A proline in a surface loop, with two arginines just before it and another just after, marks the binding site on this BLUF domain-containing protein from Hymenobacter. The binder is an antibody Fv. All structures and binding effects described here are calculated estimates, and only experiments could confirm them.

Target: MPLHHLSYQSTALLSVSDTVMQDLLAKSRTYNTAHEVSGMLLYRDGQFVQVLEGEESVVRALYEKIRRDPRHTDVVKLADEPLTQRKFGAWAMAYRP

Starting design: VH: QVQLVESGGGLVKPGGSLRLSCAASGFTSTRGYMSWVRQAPGKGLEWVGRIINNPDDVTTDYAAPVKGRFTFSRDDSKNTLYLQMSSLKTEDTALYYCTTLYKPRNSNKDGKVYWGQGTLVTVSS VL: DIQMTQSPSSLSASVGDRVTITCRASQSDPNRLNWYQQKPGKAPKFLIYAADNLVGGVPSRFRGSGSGTDFTLTISSLQPEDFATYYCQQPGTDPFTFGQGTKVEIK

Predicted structure:
Amino acid sequence: MPLHHLSYQSTALLSVSDTVMQDLLAKSRTYNTAHEVSGMLLYRDGQFVQVLEGEESVVRALYEKIRRDPRHTDVVKLADEPLTQRKFGAWAMAYRP
Amino acid sequence: QVQLVESGGGLVKPGGSLRLSCAASGFTSTRGYMSWVRQAPGKGLEWVGRIINNPDDVTTDYAAPVKGRFTFSRDDSKNTLYLQMSSLKTEDTALYYCTTLYKPRNSNKDGKVYWGQGTLVTVSS
Amino acid sequence: DIQMTQSPSSLSASVGDRVTITCRASQSDPNRLNWYQQKPGKAPKFLIYAADNLVGGVPSRFRGSGSGTDFTLTISSLQPEDFATYYCQQPGTDPFTFGQGTKVEIK
């Protein structure tokens, strides 16, 4: 199965507290571990940037769920391409504040 | 000042059609999502659906009782969201609100929720 | 669909009382829960998001708490202007259902 990566940026509509962020990360990490997804999430100054790595159909399906999430808007895909090796493979979701 | 104004409500017979408008003013753009929420007389709030306007595409979601009968559209030149209703039923009788969670571009503050005043739809034979 | 059950359906209280309203979701969500206030003849007003985040401009006597499926709105010292119906809403997964409402009457 070819490895794939997808990244996007978006704008948070409401401040995401540390407590809410931990809930989001916990659910994301559980899902990602079960579906062999790795990645990174940056949240700073009301902006999200995220990279997802995994099987193409899985990564694209996950992106469709993410872009419908009501906590952010102005979701713009930055990359959607084949990947030769994981950059965040040790992490179900690395988090950068 | 940011404001939402609904219009287009009225009396219609079952099976009929009606188009509601939600005109937005004071926004720099209508980016983000907008929702319709209805309230039958003397009853609670009921979510009807939403439109998400992303740079790459537009997504709509509808509550089950209205799916297939209600359709959103927009006119960006008028900064207006429309709710096209068809095959109307008596249980669709309600005050219809449009609402949005809006954050101006480049704002570092939390977005705010805005509601219109509502427009009344009465479906009766 | 996530169903939202509020209790009580109505209550009467005196100015200065502590009022507690509960909301139970049929399943949990990371977006937790929002609270709204609606006065007769007016559109709803956004009070609290993500269970415990007070919306700017809302008086500090309003407080949200809870996690998982069980959530609470507390008014620490009820004021005459708090006469209203209160709704919880699940904001994370469509349909974004509301609770059936709690009417607070002030004597």

Heavy-chain residues carry the prefix H:, light-chain residues L:, and target residues none. Numbering is sequential along each chain. Each mutant is made from and compared with the current lead, initially the starting design.

## Mutant 1

H:D110G removes a CDR-H3 aspartate that lies against L14 and hydrogen-bonds to S15, while L:N31D replaces a hydrogen-bond partner of R71. The pair is predicted to be very damaging. No reliable binding mode emerges, though losing the aspartate's grip on S15 may contribute.

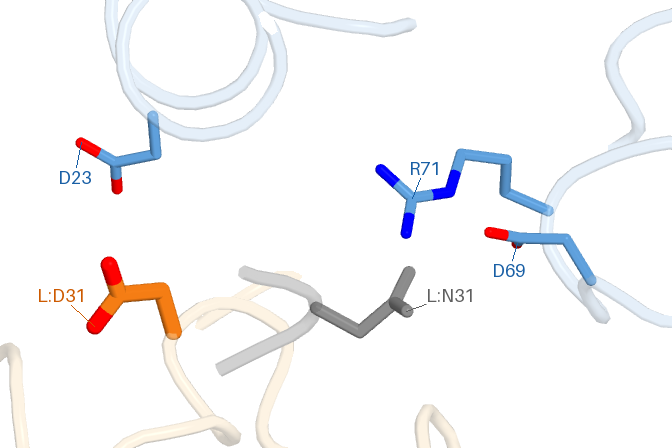
L:N31D overlaid on the earlier pose near D23, D69 and R71, with the old side chain gray, the new one orange and target residues blue. Only one of the repeated predictions is pictured each time, with dashes for its possible hydrogen bonds; some don't hold up in repeat predictions, and the text doesn't count them.

## Mutant 2

H:I52K replaces a CDR-H2 contact with R68. In CDR-L1, L:N31G removes the partner of R71, and L:R32W a salt bridge to D23. This mutant ranks lower. The lysine hydrogen-bonds to the backbone of R67, D69 and H72, and the tryptophan meets V20 and R71, but the glycine only grazes D23 and K27. The new contacts apparently fail to offset the losses.

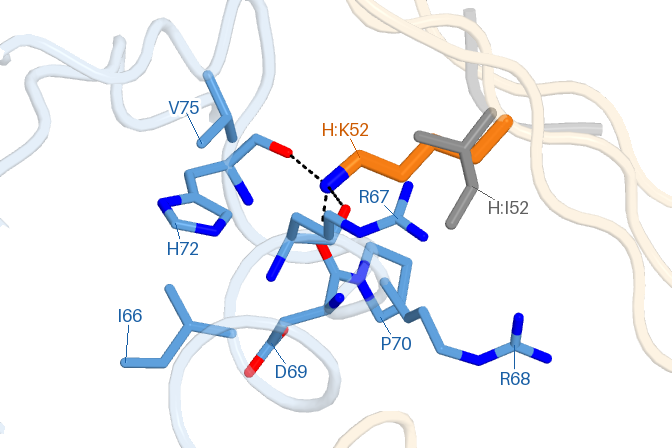
H:I52K beside R67, R68, D69 and H72.

## Mutant 3

H:R50E reverses a charge that sits near R68 and hydrogen-bonds to its backbone. H:D56L replaces a residue bonded to the K77 backbone. Predicted affinity decreases sharply, and the complex cannot be placed with confidence. Glutamate might seem to suit R68, but it cannot donate a hydrogen bond to a backbone carbonyl as arginine can.

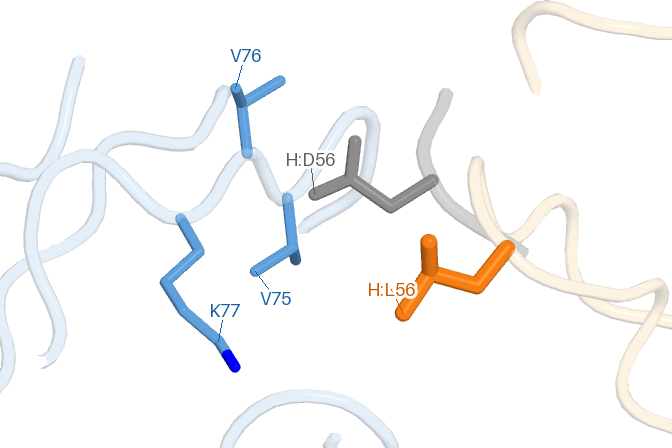
H:D56L overlaid on the earlier pose near V75, V76 and K77.

## Mutant 4

H:I52K and L:R32W again replace the contacts with R68 and D23, now alongside H:V113E, at a position with no steady target contact. The modelled interaction gets stronger, and this becomes the current lead.

The lysine again reaches the backbone of R67, D69 and H72, where carbonyl oxygens probably welcome its ammonium group despite the nearby arginines. The tryptophan offers a broad face to V20 and R71. Since mutant 2 shares both substitutions, the difference lies in adding H:V113E, retaining L:N31, or both.

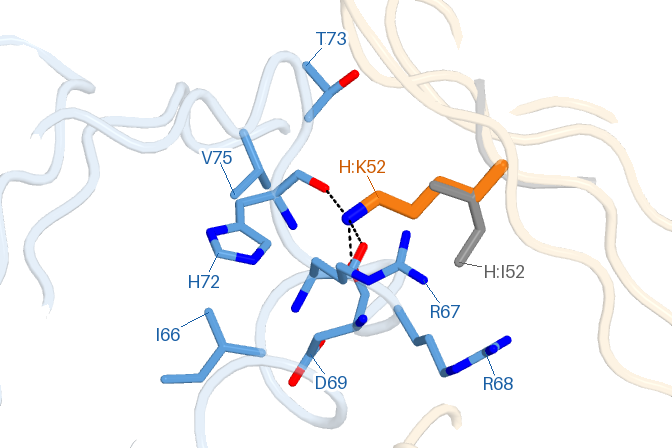
H:I52K among R67, R68, D69 and H72.

## Mutant 5

H:N54L replaces a hydrogen-bond partner of the R67 and V75 backbone, and H:T59L a neighbor of R67 and R68. H:D110S shortens the partner of S15, while L:P30Y enlarges a residue that brushes K27. The combination is predicted to be harmful. The leucines keep touching the target and the tyrosine meets L24 and K27, but the H:N54 hydrogen bonds disappear and the serine bonds only to the backbone of S15. Added nonpolar contact seems a poor exchange here.

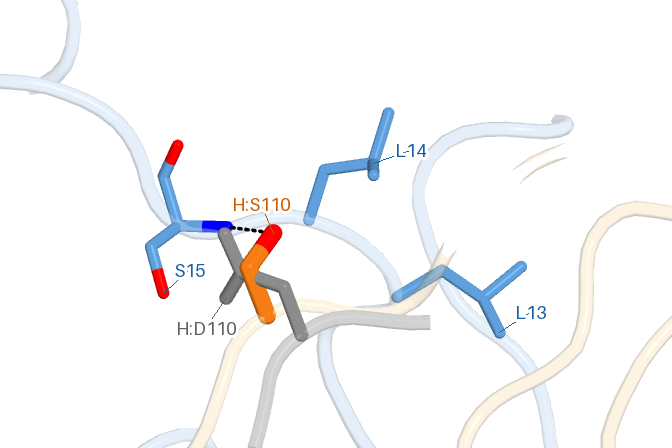
H:D110S beside L13, L14 and S15.

## Mutant 6

H:K103W replaces a lysine that touches T11 and L13 and bonds to the A12 backbone. L:Y49R replaces a framework tyrosine that rests on L14 and bonds to the S15 backbone. The mutant ranks far lower, without a dependable model of the complex. A bulky ring may fit poorly beside A12, and a charge may suit L14 badly.

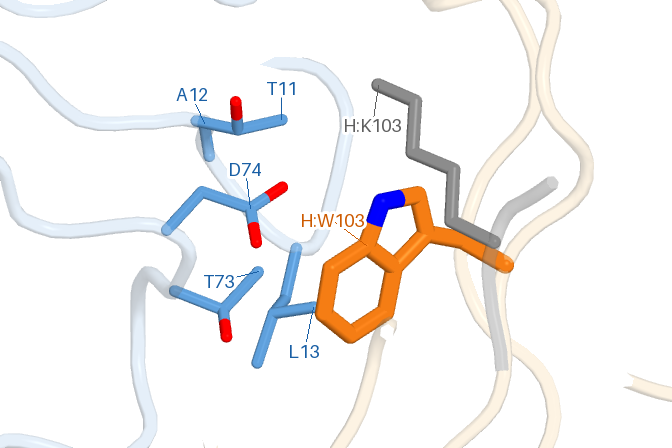
H:K103W near T11, A12 and L13.

## Mutant 7

H:Y33R and L:F96P remove aromatic rings that touch P70, the former also touching L13. H:D110F replaces the hydrogen-bond partner of S15. The modelled interaction gets much weaker. Arginine still meets P70 but not L13, the new proline makes no steady contact, and phenylalanine lies against L14 and S15 without hydrogen bonds. Aromatic rings stack well on proline, so losing both is plausibly costly.

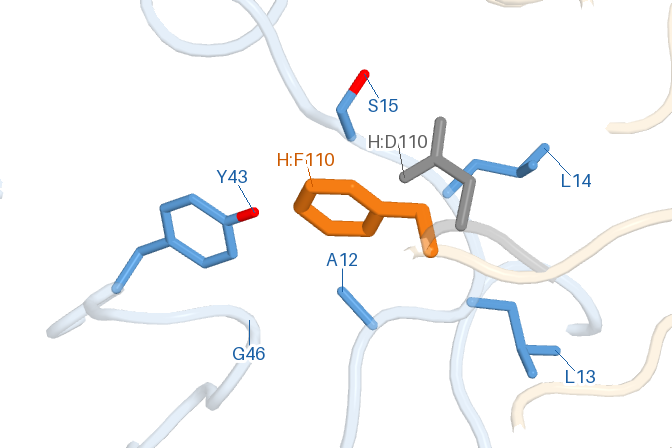
H:D110F beside L13, L14 and S15.

## Mutant 8

H:D57N neutralizes the salt-bridge partner of R67, and L:A50V enlarges a contact with V20. Predicted affinity decreases. Asparagine stays against R67 without the charge pairing, while valine touches both V20 and L14. The missing salt bridge is a likely cause, although L:F46 also loses contact with L14, so the valine may share responsibility.

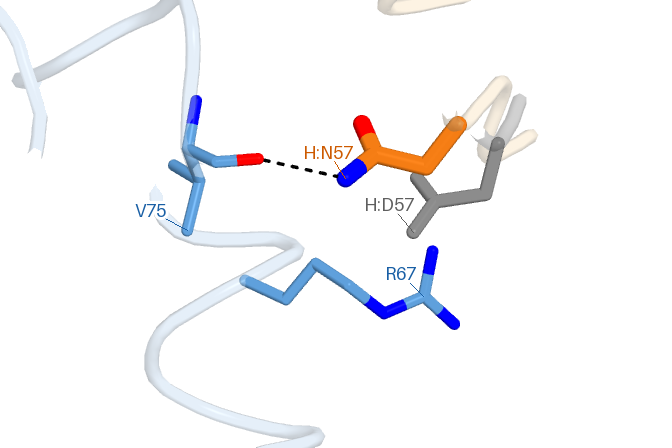
H:D57N near R67 and V75.

## Mutant 9

H:G32D replaces a glycine whose backbone bonds to T73, H:R50N shortens a contact with P70, and H:K52D reverses the charge bonded to the R67, D69 and H72 backbone. Together they are predicted to be damaging. The binder shifts, the aspartates merely skim T73 and R68, and the asparagine has no steady partner. Acidic groups probably fail here because this part of the loop presents backbone oxygens, despite its basic sequence.

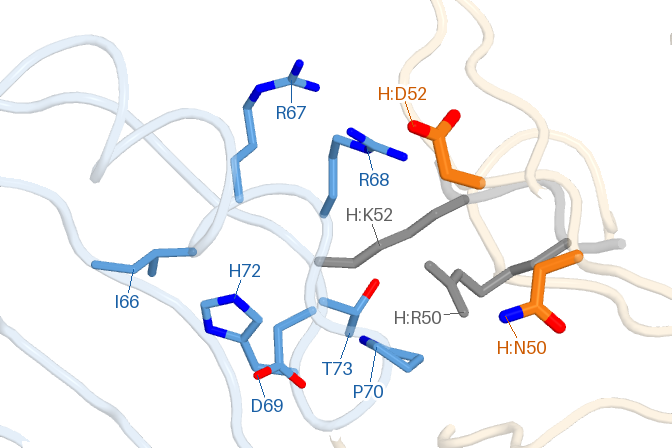
H:K52D and H:R50N beside R67, R68, D69, P70 and H72.

## Mutant 10

H:N53S and L:P91A alter residues that lightly touch T73 and P70, respectively. H:D56N and H:K109E alter residues with no steady contact in the current lead. The set is predicted to be advantageous and is carried forward as the current lead. Serine grazes T73, asparagine grazes V76, and the other two make no steady contact. The contacts do not explain the gain, and no single substitution can take the credit.

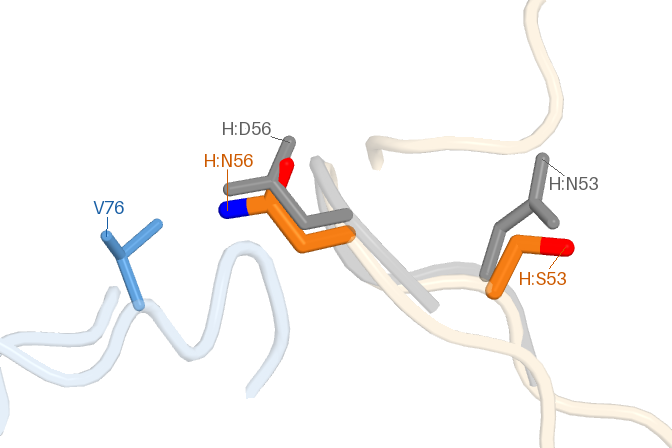
H:N53S and H:D56N, shown with V76.

## Mutant 11

H:K52I reverts the lysine bonded to the R67–H72 loop, and L:W32R the tryptophan touching L14, V20 and R71. L:A91P and L:T93S change CDR-L3 positions without steady contacts. This mutant ranks lower. Isoleucine returns to R68, arginine regains the D23 salt bridge, proline brushes P70 and serine finds no partner. The restored salt bridge apparently does not make up for the lost backbone bonds and aromatic surface.

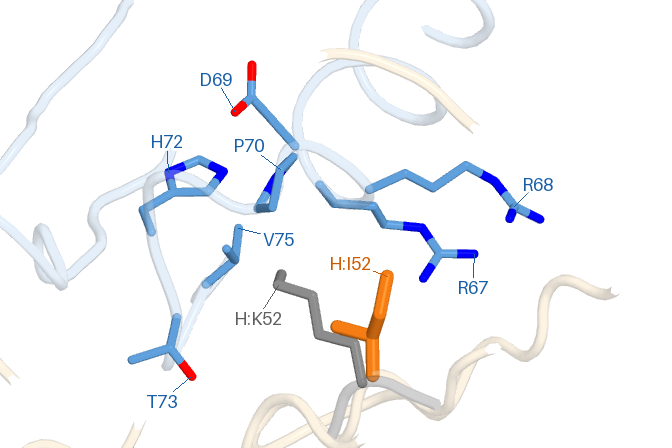
H:K52I near R67, R68, D69 and H72.

## Mutant 12

H:K52I and L:W32R remove the same loop bonds and aromatic contacts, this time with H:E109S at a position lacking steady contact. A large decrease in predicted affinity follows. Isoleucine again touches R68, but the arginine now lies against the like-charged R71, and H:G32 loses its bond to T73. Both reversion mutants suggest that the lysine and tryptophan are useful as a pair, without separating their effects.

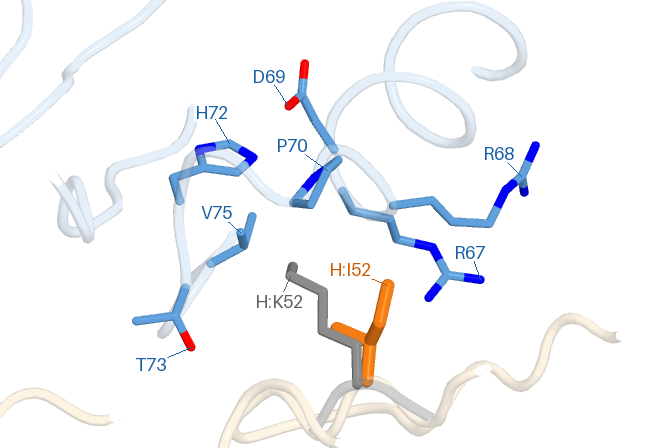
H:K52I alongside R67, R68, D69, P70 and H72.

## Mutant 13

H:N56D restores a charge at a position skimming V76, and L:N31G removes a side chain that now rests on D23 and K27. The modelled interaction gets weaker. Aspartate only brushes V76 and K77, and glycine K27 and R71. These faint contacts do not show which substitution is responsible.

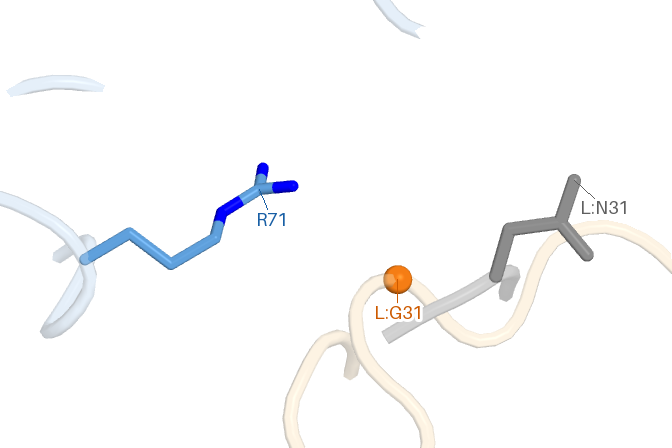
L:N31G near R71, with the previous binder overlaid on the new pose.

## Mutant 14

H:D110S changes the partner of S15, and H:G111M the glycine whose backbone pairs with that of L13. L:D29Q alters a residue with a backbone hydrogen bond to K27. The trio is predicted to be very harmful, and no trustworthy pose is found. The close approach of CDR-H3 to L13–S15 may leave little room for methionine.

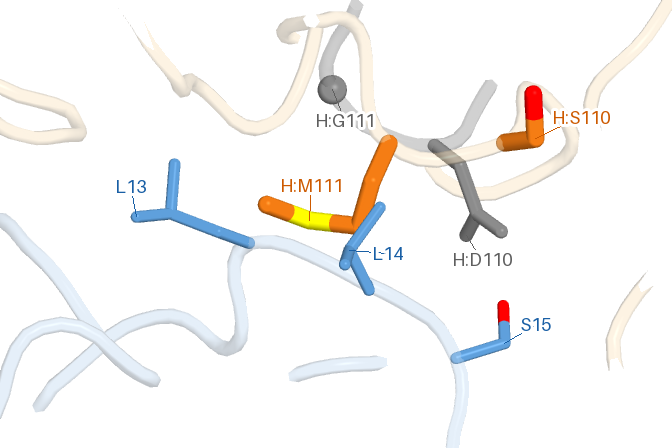
H:D110S and H:G111M overlaid on the earlier pose near L13, L14 and S15.

## Mutant 15

H:P55Y enlarges a contact with D74 and V76, and H:D110M replaces the partner of S15. L:S28G trims a residue grazing K27, and L:N31A one touching D23 and K27. The result ranks far lower. Tyrosine keeps the proline's contacts, but methionine touches only L14, and the trimmed residues make little or no contact. Losing the S15 hydrogen bonds is again a plausible cause, perhaps compounded by L:D29 approaching the like-charged D23.

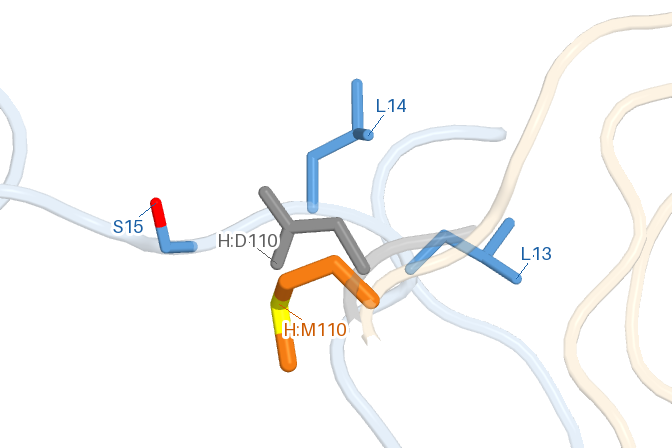
H:D110M beside L13, L14 and S15.

## Mutant 16

H:G111M replaces the backbone partner of L13, L:S28Q lengthens a residue brushing K27, and L:Y49N removes the ring that covers L14 and bonds to S15. Predicted affinity decreases steeply. Methionine touches L13 without the backbone bond, glutamine has no steady contact, and asparagine scarcely reaches L14. The L13–S15 segment loses polar and nonpolar support together, which probably accounts for the drop.

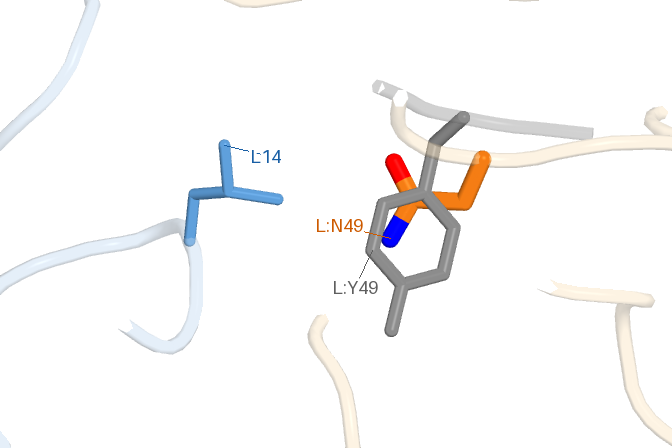
L:Y49N near L14, with the previous binder overlaid on the new pose.

## Mutant 17

H:V58P alters a CDR-H2 residue grazing R67, and L:Y49L replaces the tyrosine contacting L14 and S15. These substitutions are predicted to be severely damaging, leaving the binding mode uncertain. Leucine is hydrophobic but lacks the hydroxyl to reach S15, and proline may distort the backbone next to H:D57.

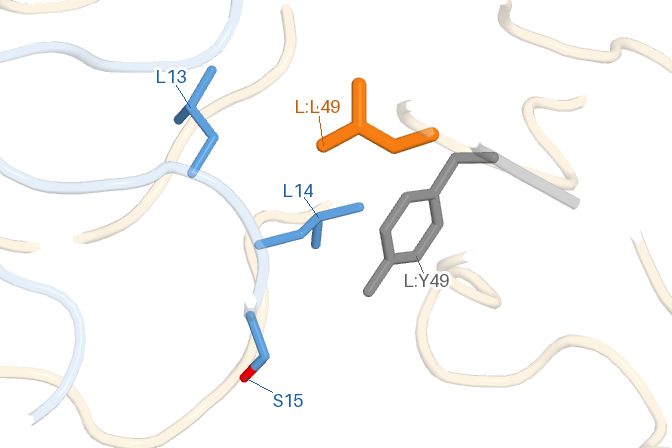
L:Y49L near L13, L14 and S15.

## Mutant 18

L:N31G removes the side chain resting on D23 and K27, while L:P95S changes a CDR-L3 proline without steady contact. The pair is predicted to be helpful and gives a new current lead. Glycine only skims R71 and serine has no steady partner, but the L:P30 backbone now bonds to R71 and L:T93 touches D69. H:K52 loses its bond to D69. The light-chain loops may have settled differently. Because L:N31G also appears in lower-ranking mutants 2 and 13, it cannot be called beneficial on its own.

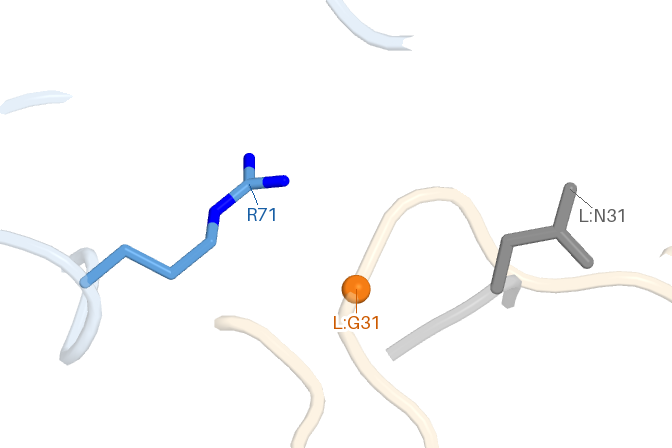
L:N31G beside R71, with the previous binder overlaid on the new pose.

## What the target wants

Mutant 18 is the best design overall, ranking far higher than the start with a confidently predicted interface. It carries H:I52K, H:N53S, H:D56N, H:K109E, H:V113E, L:N31G, L:R32W, L:P91A and L:P95S.

Final design: VH: QVQLVESGGGLVKPGGSLRLSCAASGFTSTRGYMSWVRQAPGKGLEWVGRIKSNPNDVTTDYAAPVKGRFTFSRDDSKNTLYLQMSSLKTEDTALYYCTTLYKPRNSNEDGKEYWGQGTLVTVSS VL: DIQMTQSPSSLSASVGDRVTITCRASQSDPGWLNWYQQKPGKAPKFLIYAADNLVGGVPSRFRGSGSGTDFTLTISSLQPEDFATYYCQQAGTDSFTFGQGTKVEIK

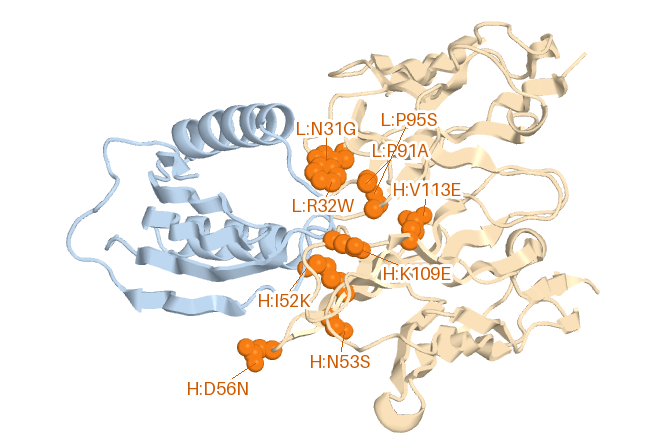
The final complex, with the target pale blue, the binder pale orange and side chains that differ from the start as orange spheres.

Every mutant combines substitutions, so preferences at single positions remain inferences. Along R67–V75, the predictions favor hydrogen-bond donors for the target's backbone: H:R50, H:K52 and H:N54. Acidic residues belong where they meet the arginine side chains, with H:D57 at R67 and H:D61 at R68. P70 suits the aromatic rings of H:Y33 and L:F96.

Around L13–S15, the predictions favor hydrophobic cover from H:L101, L:F46 and L:Y49, with the large ring of L:W32 spanning L14, V20 and R71. That cover works alongside hydrogen bonds from aspartate H:D110, the backbone of glycine H:G111 and tyrosine L:Y49.

The models argue against acidic groups facing the loop's backbone, a positive charge pressed against R71, bulk at H:G111, and nonpolar replacements that give up the hydrogen bonds to S15.